# Shaping a minibinder for a DUF7344 protein

A tyrosine on a loop near the end of the chain marks one edge of the binding site, beside a helix rich in leucine, isoleucine and valine. The target is a DUF7344 domain-containing protein from Halobacteria, and its partner is a 79-residue helical minibinder. All structures and binding outcomes here are computed, not measured.

Target: MANEYRRAILDALDNAPEKTLGYDVLVERVADRVRNEDANRESAEHRQRVRVALHHTHLPKLDEARILEYEAETGHVQFVGGELEQKILTLVEPYDVDE

Starting binder: SRAETLREFLRTYARIFRSIGQDELARRAERILSKELTEEDLEREFIEFLEEVREKSPENPEVFRSMFKALFRYFFFSQ

Predicted structure:
Amino acid sequence: MANEYRRAILDALDNAPEKTLGYDVLVERVADRVRNEDANRESAEHRQRVRVALHHTHLPKLDEARILEYEAETGHVQFVGGELEQKILTLVEPYDVDE
Amino acid sequence: SRAETLREFLRTYARIFRSIGQDELARRAERILSKELTEEDLEREFIEFLEEVREKSPENPEVFRSMFKALFRYFFFSQ
């Protein structure tokens, strides 16, 4: 689950112009990609769970690791990982490494 | 340091590759380990090594998946 969120964030940024997305767009893309384990939950509720997880956990941790820069006040998220990090993301693409 | 981390991965990978008969990959990892490289040069060699590993990955998909999972976890979760 946690790996799934971070992988979804990183893939969304990799596909974005200049590897940058606004927070709300990122939340939407992650919510679309991440498995909704509670099938009875409405889309808005799932999106809110994703928003909370990104803001409080995953974006701060990836920012601390210098994989991305997250400016909470402006909502800008930008991938800043180097060539090695980019290569690892390419390597894992065909595999389910979330678990 | 990053250099020490990359060397640890190379040592582990060489051992695993020899155990599954991927001797060419094991020798490549050992050759990189034998060089006195700056962190920057070691990282570049490691990236090239990973591409060769990717090319061989269909031959032992479960082993390579486990190795890639370890890389992913270290660089994106264990900081």
């Amino acid at each position: 689950m946690a790996n799934e969120y971070r992988r979804a964030i990183l893939d969304a940024l990799d596909n974005a112009p200049e590897k940058t997305l606004g927070y709300d767009v990122l939340v939407e893309r992650v919510a679309d990609r991440v498995r909704n384990e509670d099938a009875n939950r409405e889309s808005a509720e799932h999106r809110q769970r994703v928003r909370v997880a990104l803001h409080h956990t995953h974006l701060p941790k990836l920012d601390e690791a210098r994989i991305l820069e997250y400016e909470a006040e402006t909502g800008h998220v930008q991938f800043v990982g180097g060539e090695l990090e980019q290569k690892i993301l390419t390597l894992v693409e065909p595999y389910d490494v979330d678990e | 340091s990053r250099a020490e981390t990359l060397r640890e991965f190379l040592r582990t990978y060489a051992r695993i590759f020899r155990s599954i008969g991927q001797d060419e990959l094991a020798r490549r990892a050992e050759r990189i380990l034998s060089k006195e490289l700056t962190e920057e040069d070691l990282e570049r060699e490691f990236i090239e090594f990973l591409e060769e590993v990717r090319e061989k990955s269909p031959e032992n998909p479960e082993v390579f998946r486990s190795m890639f999972k370890a890389l992913f976890r270290y660089f994106f979760f264990s900081q």

At the start, binder helix 3 lies against target Leu84, Lys87 and Leu91, while helix 4 covers target Ile88, Val92 and that tyrosine, Tyr95. Each step changes the best design so far.

## E51D/R65K/F72L/F76L

Does this variant outperform the starting design? Yes, it is predicted to bind far better, and the changes are kept.

In binder helix 4, Leu72 keeps target Val92 and trades the phenylalanine's contacts with Arg7 and Val97 for Ile88. Binder Leu76 gives up target Ile67 but holds Leu10, Glu85, Ile88 and Leu89. Binder Asp51 preserves the salt bridge to target Lys87, and binder Lys65 stays on target Tyr95 while losing a hydrogen bond to the Asp96 backbone.

Binder Leu71 now reaches target Ile88 too. The smaller leucines may let the helices nest more closely, though no single change can take the credit.

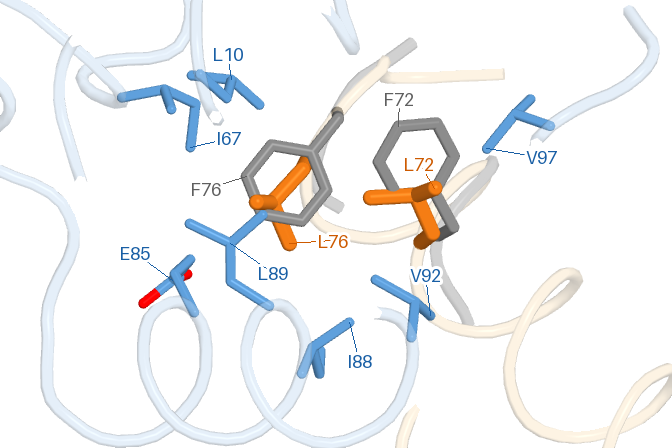
F76L and F72L, with old side chains gray, new ones orange, and target residues including Leu10, Ile88 and Val92 blue. In every panel, a dashed line is a polar contact in that particular model; the description keeps to bonds found in a majority of the models.

## Y13F/R54K

Is this variant worse at binding than the best design so far? No, it is predicted to be better, and both changes carry forward.

Binder Lys54, in helix 3, rests on target Leu91 as the arginine did. Binder position 13, in helix 1, loses a hydroxyl and has no lasting target contact either way. The contacts do not explain the gain.

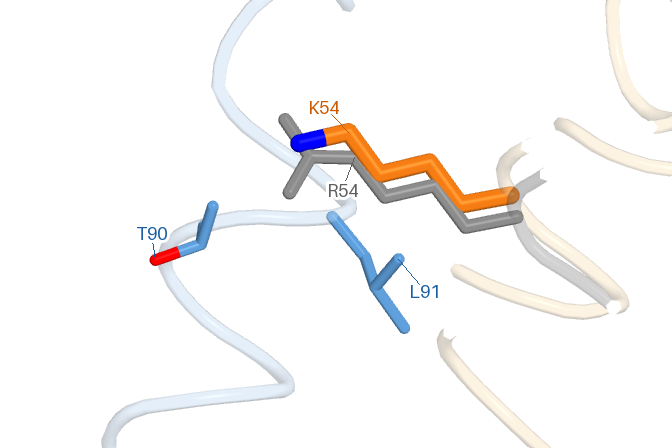
R54K beside target Thr90 and Leu91.

## R73E/Q79P

Does this pair damage binding? It does: predicted binding suffers, and the pair is dropped.

Binder Arg73 donates a hydrogen bond to the target's Asp98 backbone, whereas Glu73 only grazes target Asn3. Proline at the binder's tip loses Gln79's hydrogen bond to that asparagine. Binder Phe77 gains contacts with target Arg6 and Leu10, apparently too little to compensate. Glutamate may also be unwelcome near the target's acidic tail.

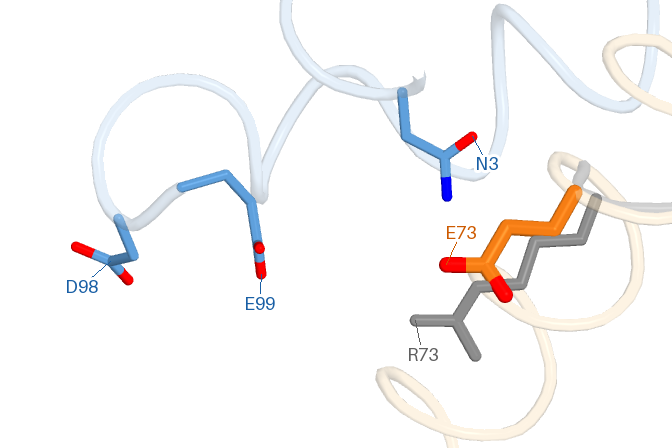
R73E with target Asn3, Asp98 and Glu99.

## D51N/L71A/F75V

Does this variant beat the best design so far? No, it is predicted to bind far worse and is set aside.

No reliable complex emerges, so only the old contacts offer clues. Binder Leu71 and Phe75 cover target Ile88, with Phe75 also on target Leu84. Shrinking both probably leaves a hollow, while neutral Asn51 cannot keep the salt bridge to target Lys87.

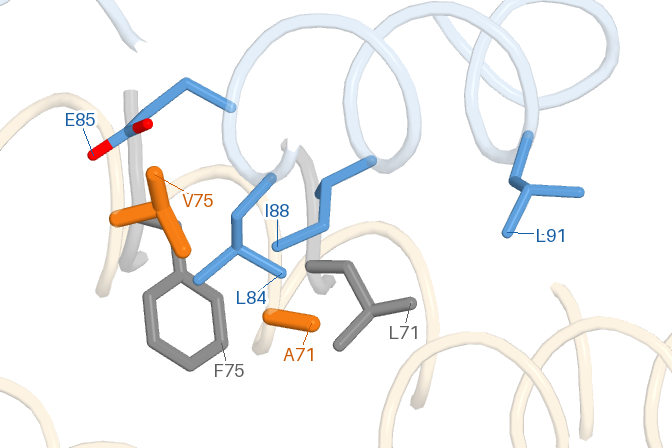
F75V and L71A near target Leu84, Ile88 and Leu91.

## I47Y/F68L/L71W/L72H

Is this a weaker binder? Yes, far weaker in the prediction, and it is discarded.

Its placement is uncertain. The replaced binder residues line the target's hydrophobic stripe from Leu84 to Val92. Tyrosine and tryptophan may crowd it, histidine brings polarity, and Leu68 lacks the ring that lay against target Leu91 and Tyr95.

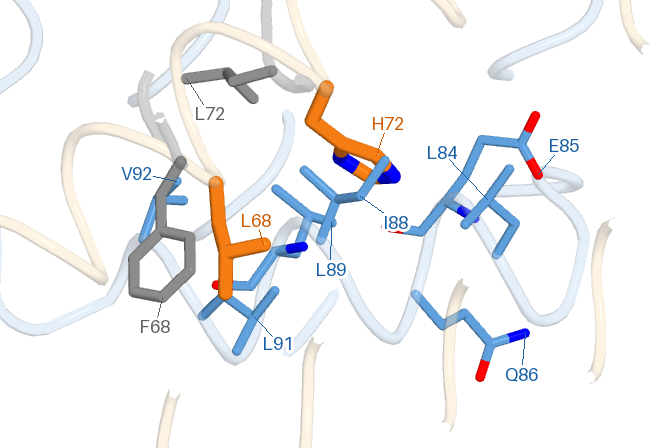
L72H and F68L, laid onto the earlier pose, with target Ile88, Leu91 and Val92.

## I47L/D51S/R73V

Do these changes harm binding? They do, severely in the prediction, and none is kept.

No dependable pose results. Binder Ser51 lacks the charge to pair with target Lys87, and a valine side chain cannot hydrogen-bond to target Asp98. Leucine at binder position 47 may also fit target Glu83 and Leu84 differently.

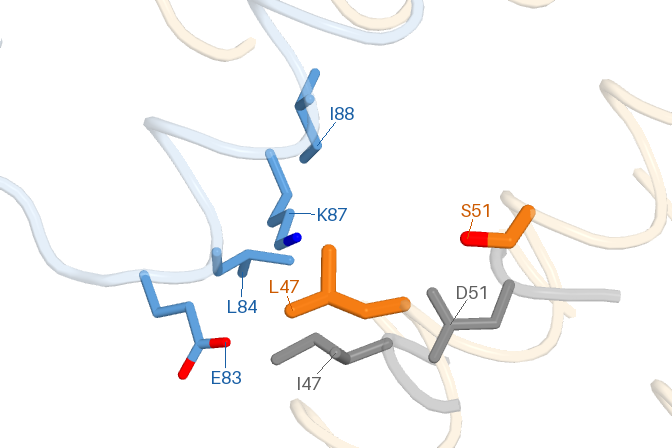
I47L and D51S near target Glu83, Leu84 and Lys87.

## L71P/F75T

Is it fair to say this pair improves binding? No, predicted binding falls sharply, and the pair is dropped.

Both original binder residues touch target Ile88, and the variant cannot be placed reliably. Proline probably disrupts helix 4, while small, polar threonine replaces a broad hydrophobic ring.

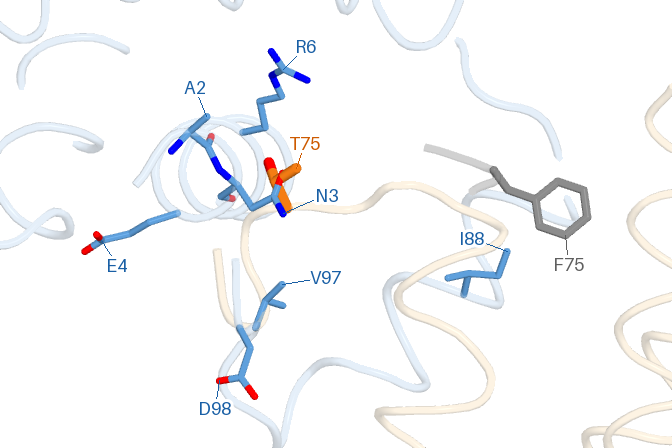
F75T, overlaid on the earlier pose, with target residues including Arg6 and Ile88.

## R31E/S78N

Does this variant bind less well than the best design so far? No, the two are predicted to be comparable, and the earlier one stays.

Binder position 31, in helix 2, makes no persistent target contact with either charge. Binder loop position 78 only brushes target Ala65 before and after. Such peripheral sites plausibly matter little.

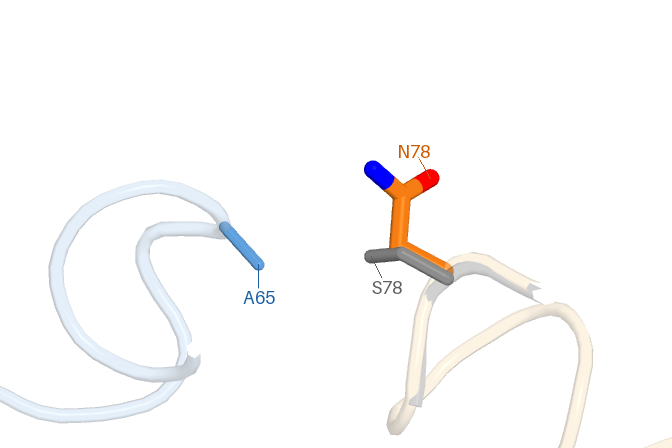
S78N beside target Ala65.

## R2D/L6S/F68N/L72A

Does this set damage binding? Yes, predicted binding suffers greatly, and the set is rejected.

With no trustworthy pose, the causes are inferred. Binder Asp2 puts a like charge where arginine paired with target Glu85. Binder Asn68 and Ala72 withdraw hydrophobic cover from target Ile88, Leu91 and Val92. Binder Leu6 only skims the target, so serine there may matter more to the fold.

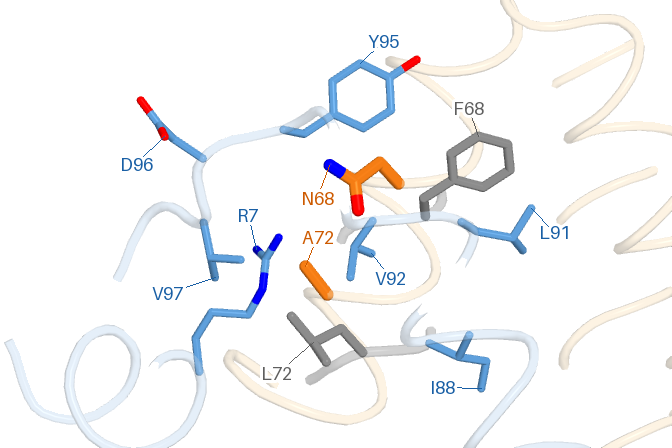
F68N and L72A, placed on the earlier pose, with target Ile88, Leu91, Val92 and Tyr95.

## R2G/I47Q/K65L/F68I

Does this variant surpass the best design so far? No, its computed binding is far poorer, and it is left behind.

It finds no convincing position. Glycine removes the salt bridge to target Glu85, and glutamine puts a polar group by target Leu84. Binder Lys65 and Phe68, which both rest on target Tyr95, are replaced together, possibly loosening that edge.

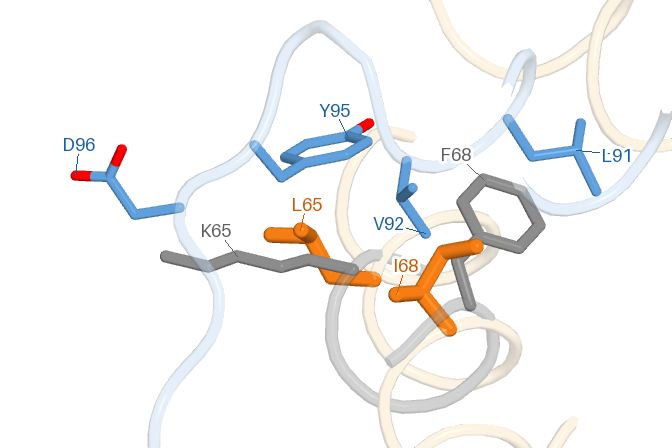
F68I and K65L, laid onto the earlier pose, near target Leu91 and Tyr95.

## K69M/F77I/S78N

Is this variant worse at binding? No, it is predicted to be better, and all three changes carry forward.

Binder Met69 exchanges lysine's salt bridge with target Asp98 for packing against Val92 and Val97, plausibly extending the hydrophobic interface. Binder Ile77 keeps phenylalanine's contacts with target Asn3, Arg6 and Arg7 and adds a backbone hydrogen bond to Arg6. Binder Asn78 hardly meets target Asn3. Since S78N brought no gain alongside R31E, the other two changes are likelier contributors.

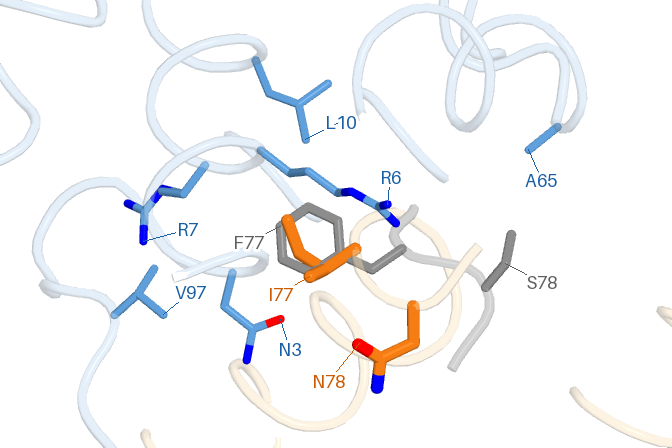
F77I and S78N with target Asn3, Arg6, Arg7 and Ala65.

## I47H/D51E/F68I/Q79W

Do these changes hurt binding? They do, heavily in the prediction, and are dropped.

The complex is poorly defined. Binder Glu51 paired with target Lys87 in the starting design, so it is a less likely cause. Polar histidine by target Leu84, the missing ring on target Leu91, or bulky tryptophan near target Ala65 could each contribute.

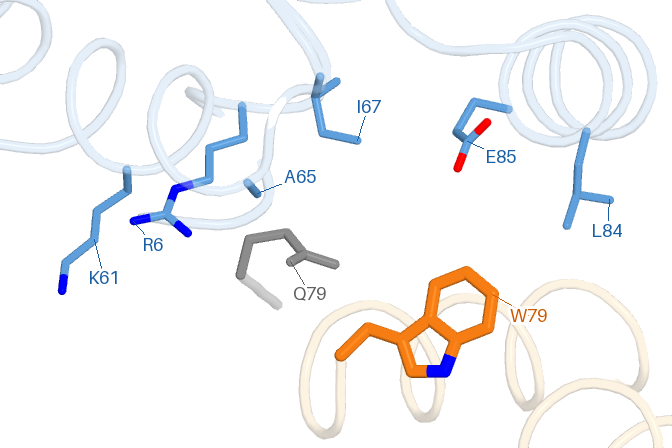
Q79W, overlaid on the earlier pose, with target Lys61, Ala65 and Ile67.

## E43V/I47F/L50E

Does this variant outperform the best design so far? No, it is predicted to fall far short and is not kept.

No clear pose emerges. Valine removes a binder charge close to target Glu85, but any relief is apparently outweighed. Binder Leu50 lies against target Lys87 and Leu91, where glutamate would probably bury a charge, and binder Phe47 may crowd target Leu84.

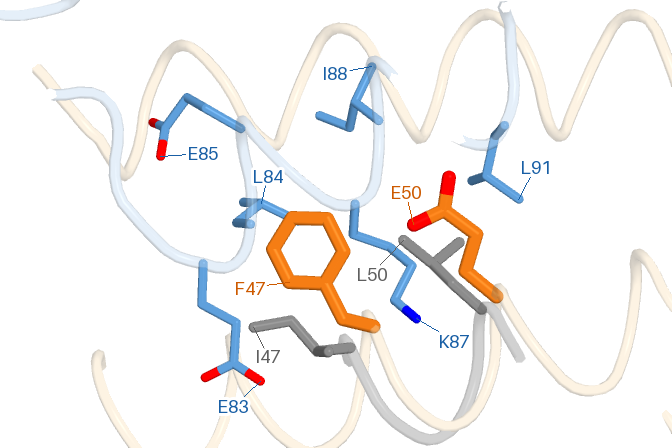
I47F and L50E, placed on the earlier pose, near target Leu84, Lys87 and Leu91.

## F46H/I47K/F68Y

Is this a poorer binder? Yes, its modelled binding is far worse, and it is discarded.

Its arrangement on the target is unresolved. Binder Phe46 and Ile47 give target Leu84 nonpolar neighbours, a role that histidine and lysine probably fill badly. Binder Tyr68 adds a hydroxyl near target Leu91.

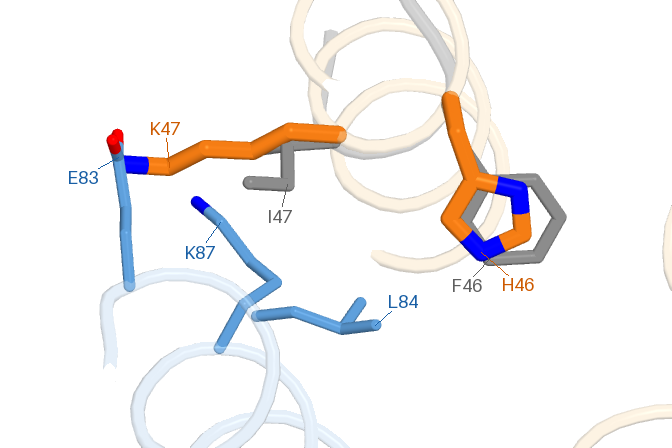
I47K and F46H, laid onto the earlier pose, with target Glu83, Leu84 and Lys87.

## L50P/F68W/F75Q

Does this set impair binding? It does, by a large predicted margin, and is rejected.

The variant has no reliable placement. Proline likely distorts binder helix 3, tryptophan may be too large against target Leu91, and glutamine offers a polar amide to target Leu84 and Ile88.

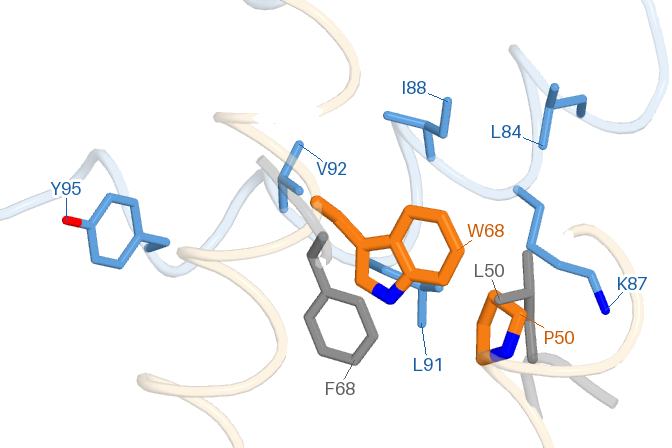
F68W and L50P near target Lys87, Leu91 and Tyr95.

## K56R/L72Y

Does this pair improve on the best design so far? No, it is predicted to bind worse and is dropped.

Binder position 56 has no stable target contact either way, which points to L72Y. Tyrosine keeps target Val92 but leaves Ile88 for Arg7, which binder Ile77 no longer touches. The starting Phe72 also reached Arg7 and missed Ile88, suggesting that leucine fits here better than a ring.

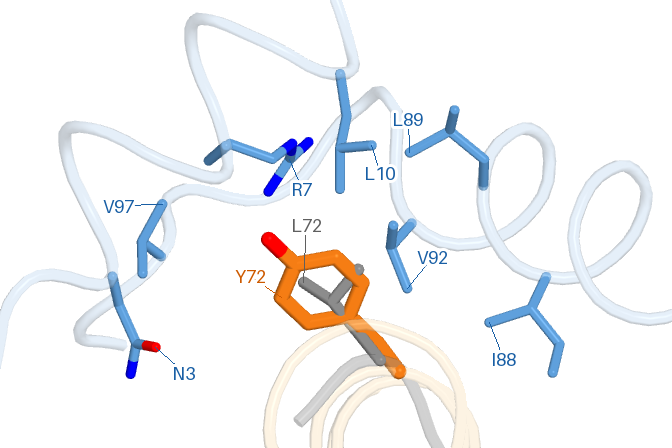
L72Y with target Arg7, Ile88 and Val92.

## L50Q/F68Y

Is this variant worse at binding? Yes, far worse in the prediction, and neither change is kept.

Binder Leu50 and Phe68 both press against target Leu91. The variant's contacts are uncertain, but each change adds a polar group that may be costly to bury there.

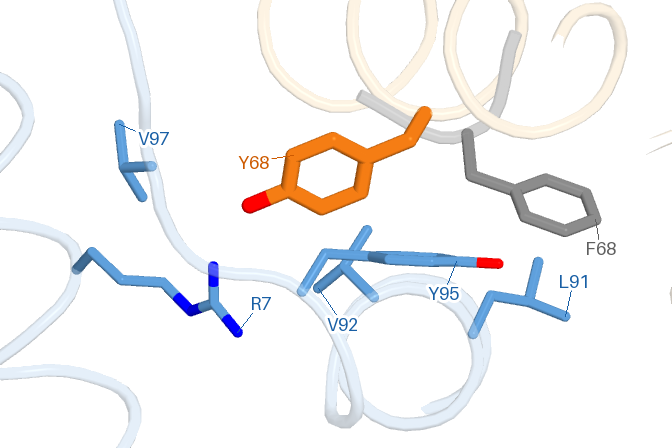
F68Y, overlaid on the earlier pose, with target Leu91, Val92 and Tyr95.

## What this target wants

The best design overall combines E51D/R65K/F72L/F76L, Y13F/R54K and K69M/F77I/S78N. It is predicted to bind far better than the start, with a confidently modelled interface.

Final binder: SRAETLREFLRTFARIFRSIGQDELARRAERILSKELTEEDLEREFIEFLDEVKEKSPENPEVFKSMFMALLRYFLINQ

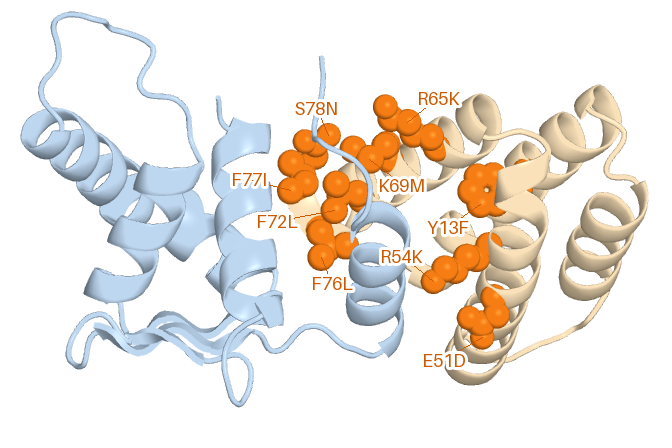
The final complex, with the target pale blue, the binder pale orange, and side chains that differ from the start as orange spheres.

The predictions favor close hydrophobic cover over target Leu84, Ile88, Leu91 and Val92. Binder Phe46, Ile47 and Leu50 supply it from helix 3. Helix 4 contributes phenylalanines at 68 and 75, leucines at 71, 72 and 76, and a flexible Met69. At the rim, the favored design pairs binder Arg2 with target Glu85 and binder Asp51 with target Lys87, and sets binder Ile77 against the target's first helix.

They disfavor polar or much smaller side chains in the hydrophobic core of the interface, rings at binder position 72, and proline within the contacting helices. Because every step combines changes, the evidence for this overall pattern is firmer than for any single residue.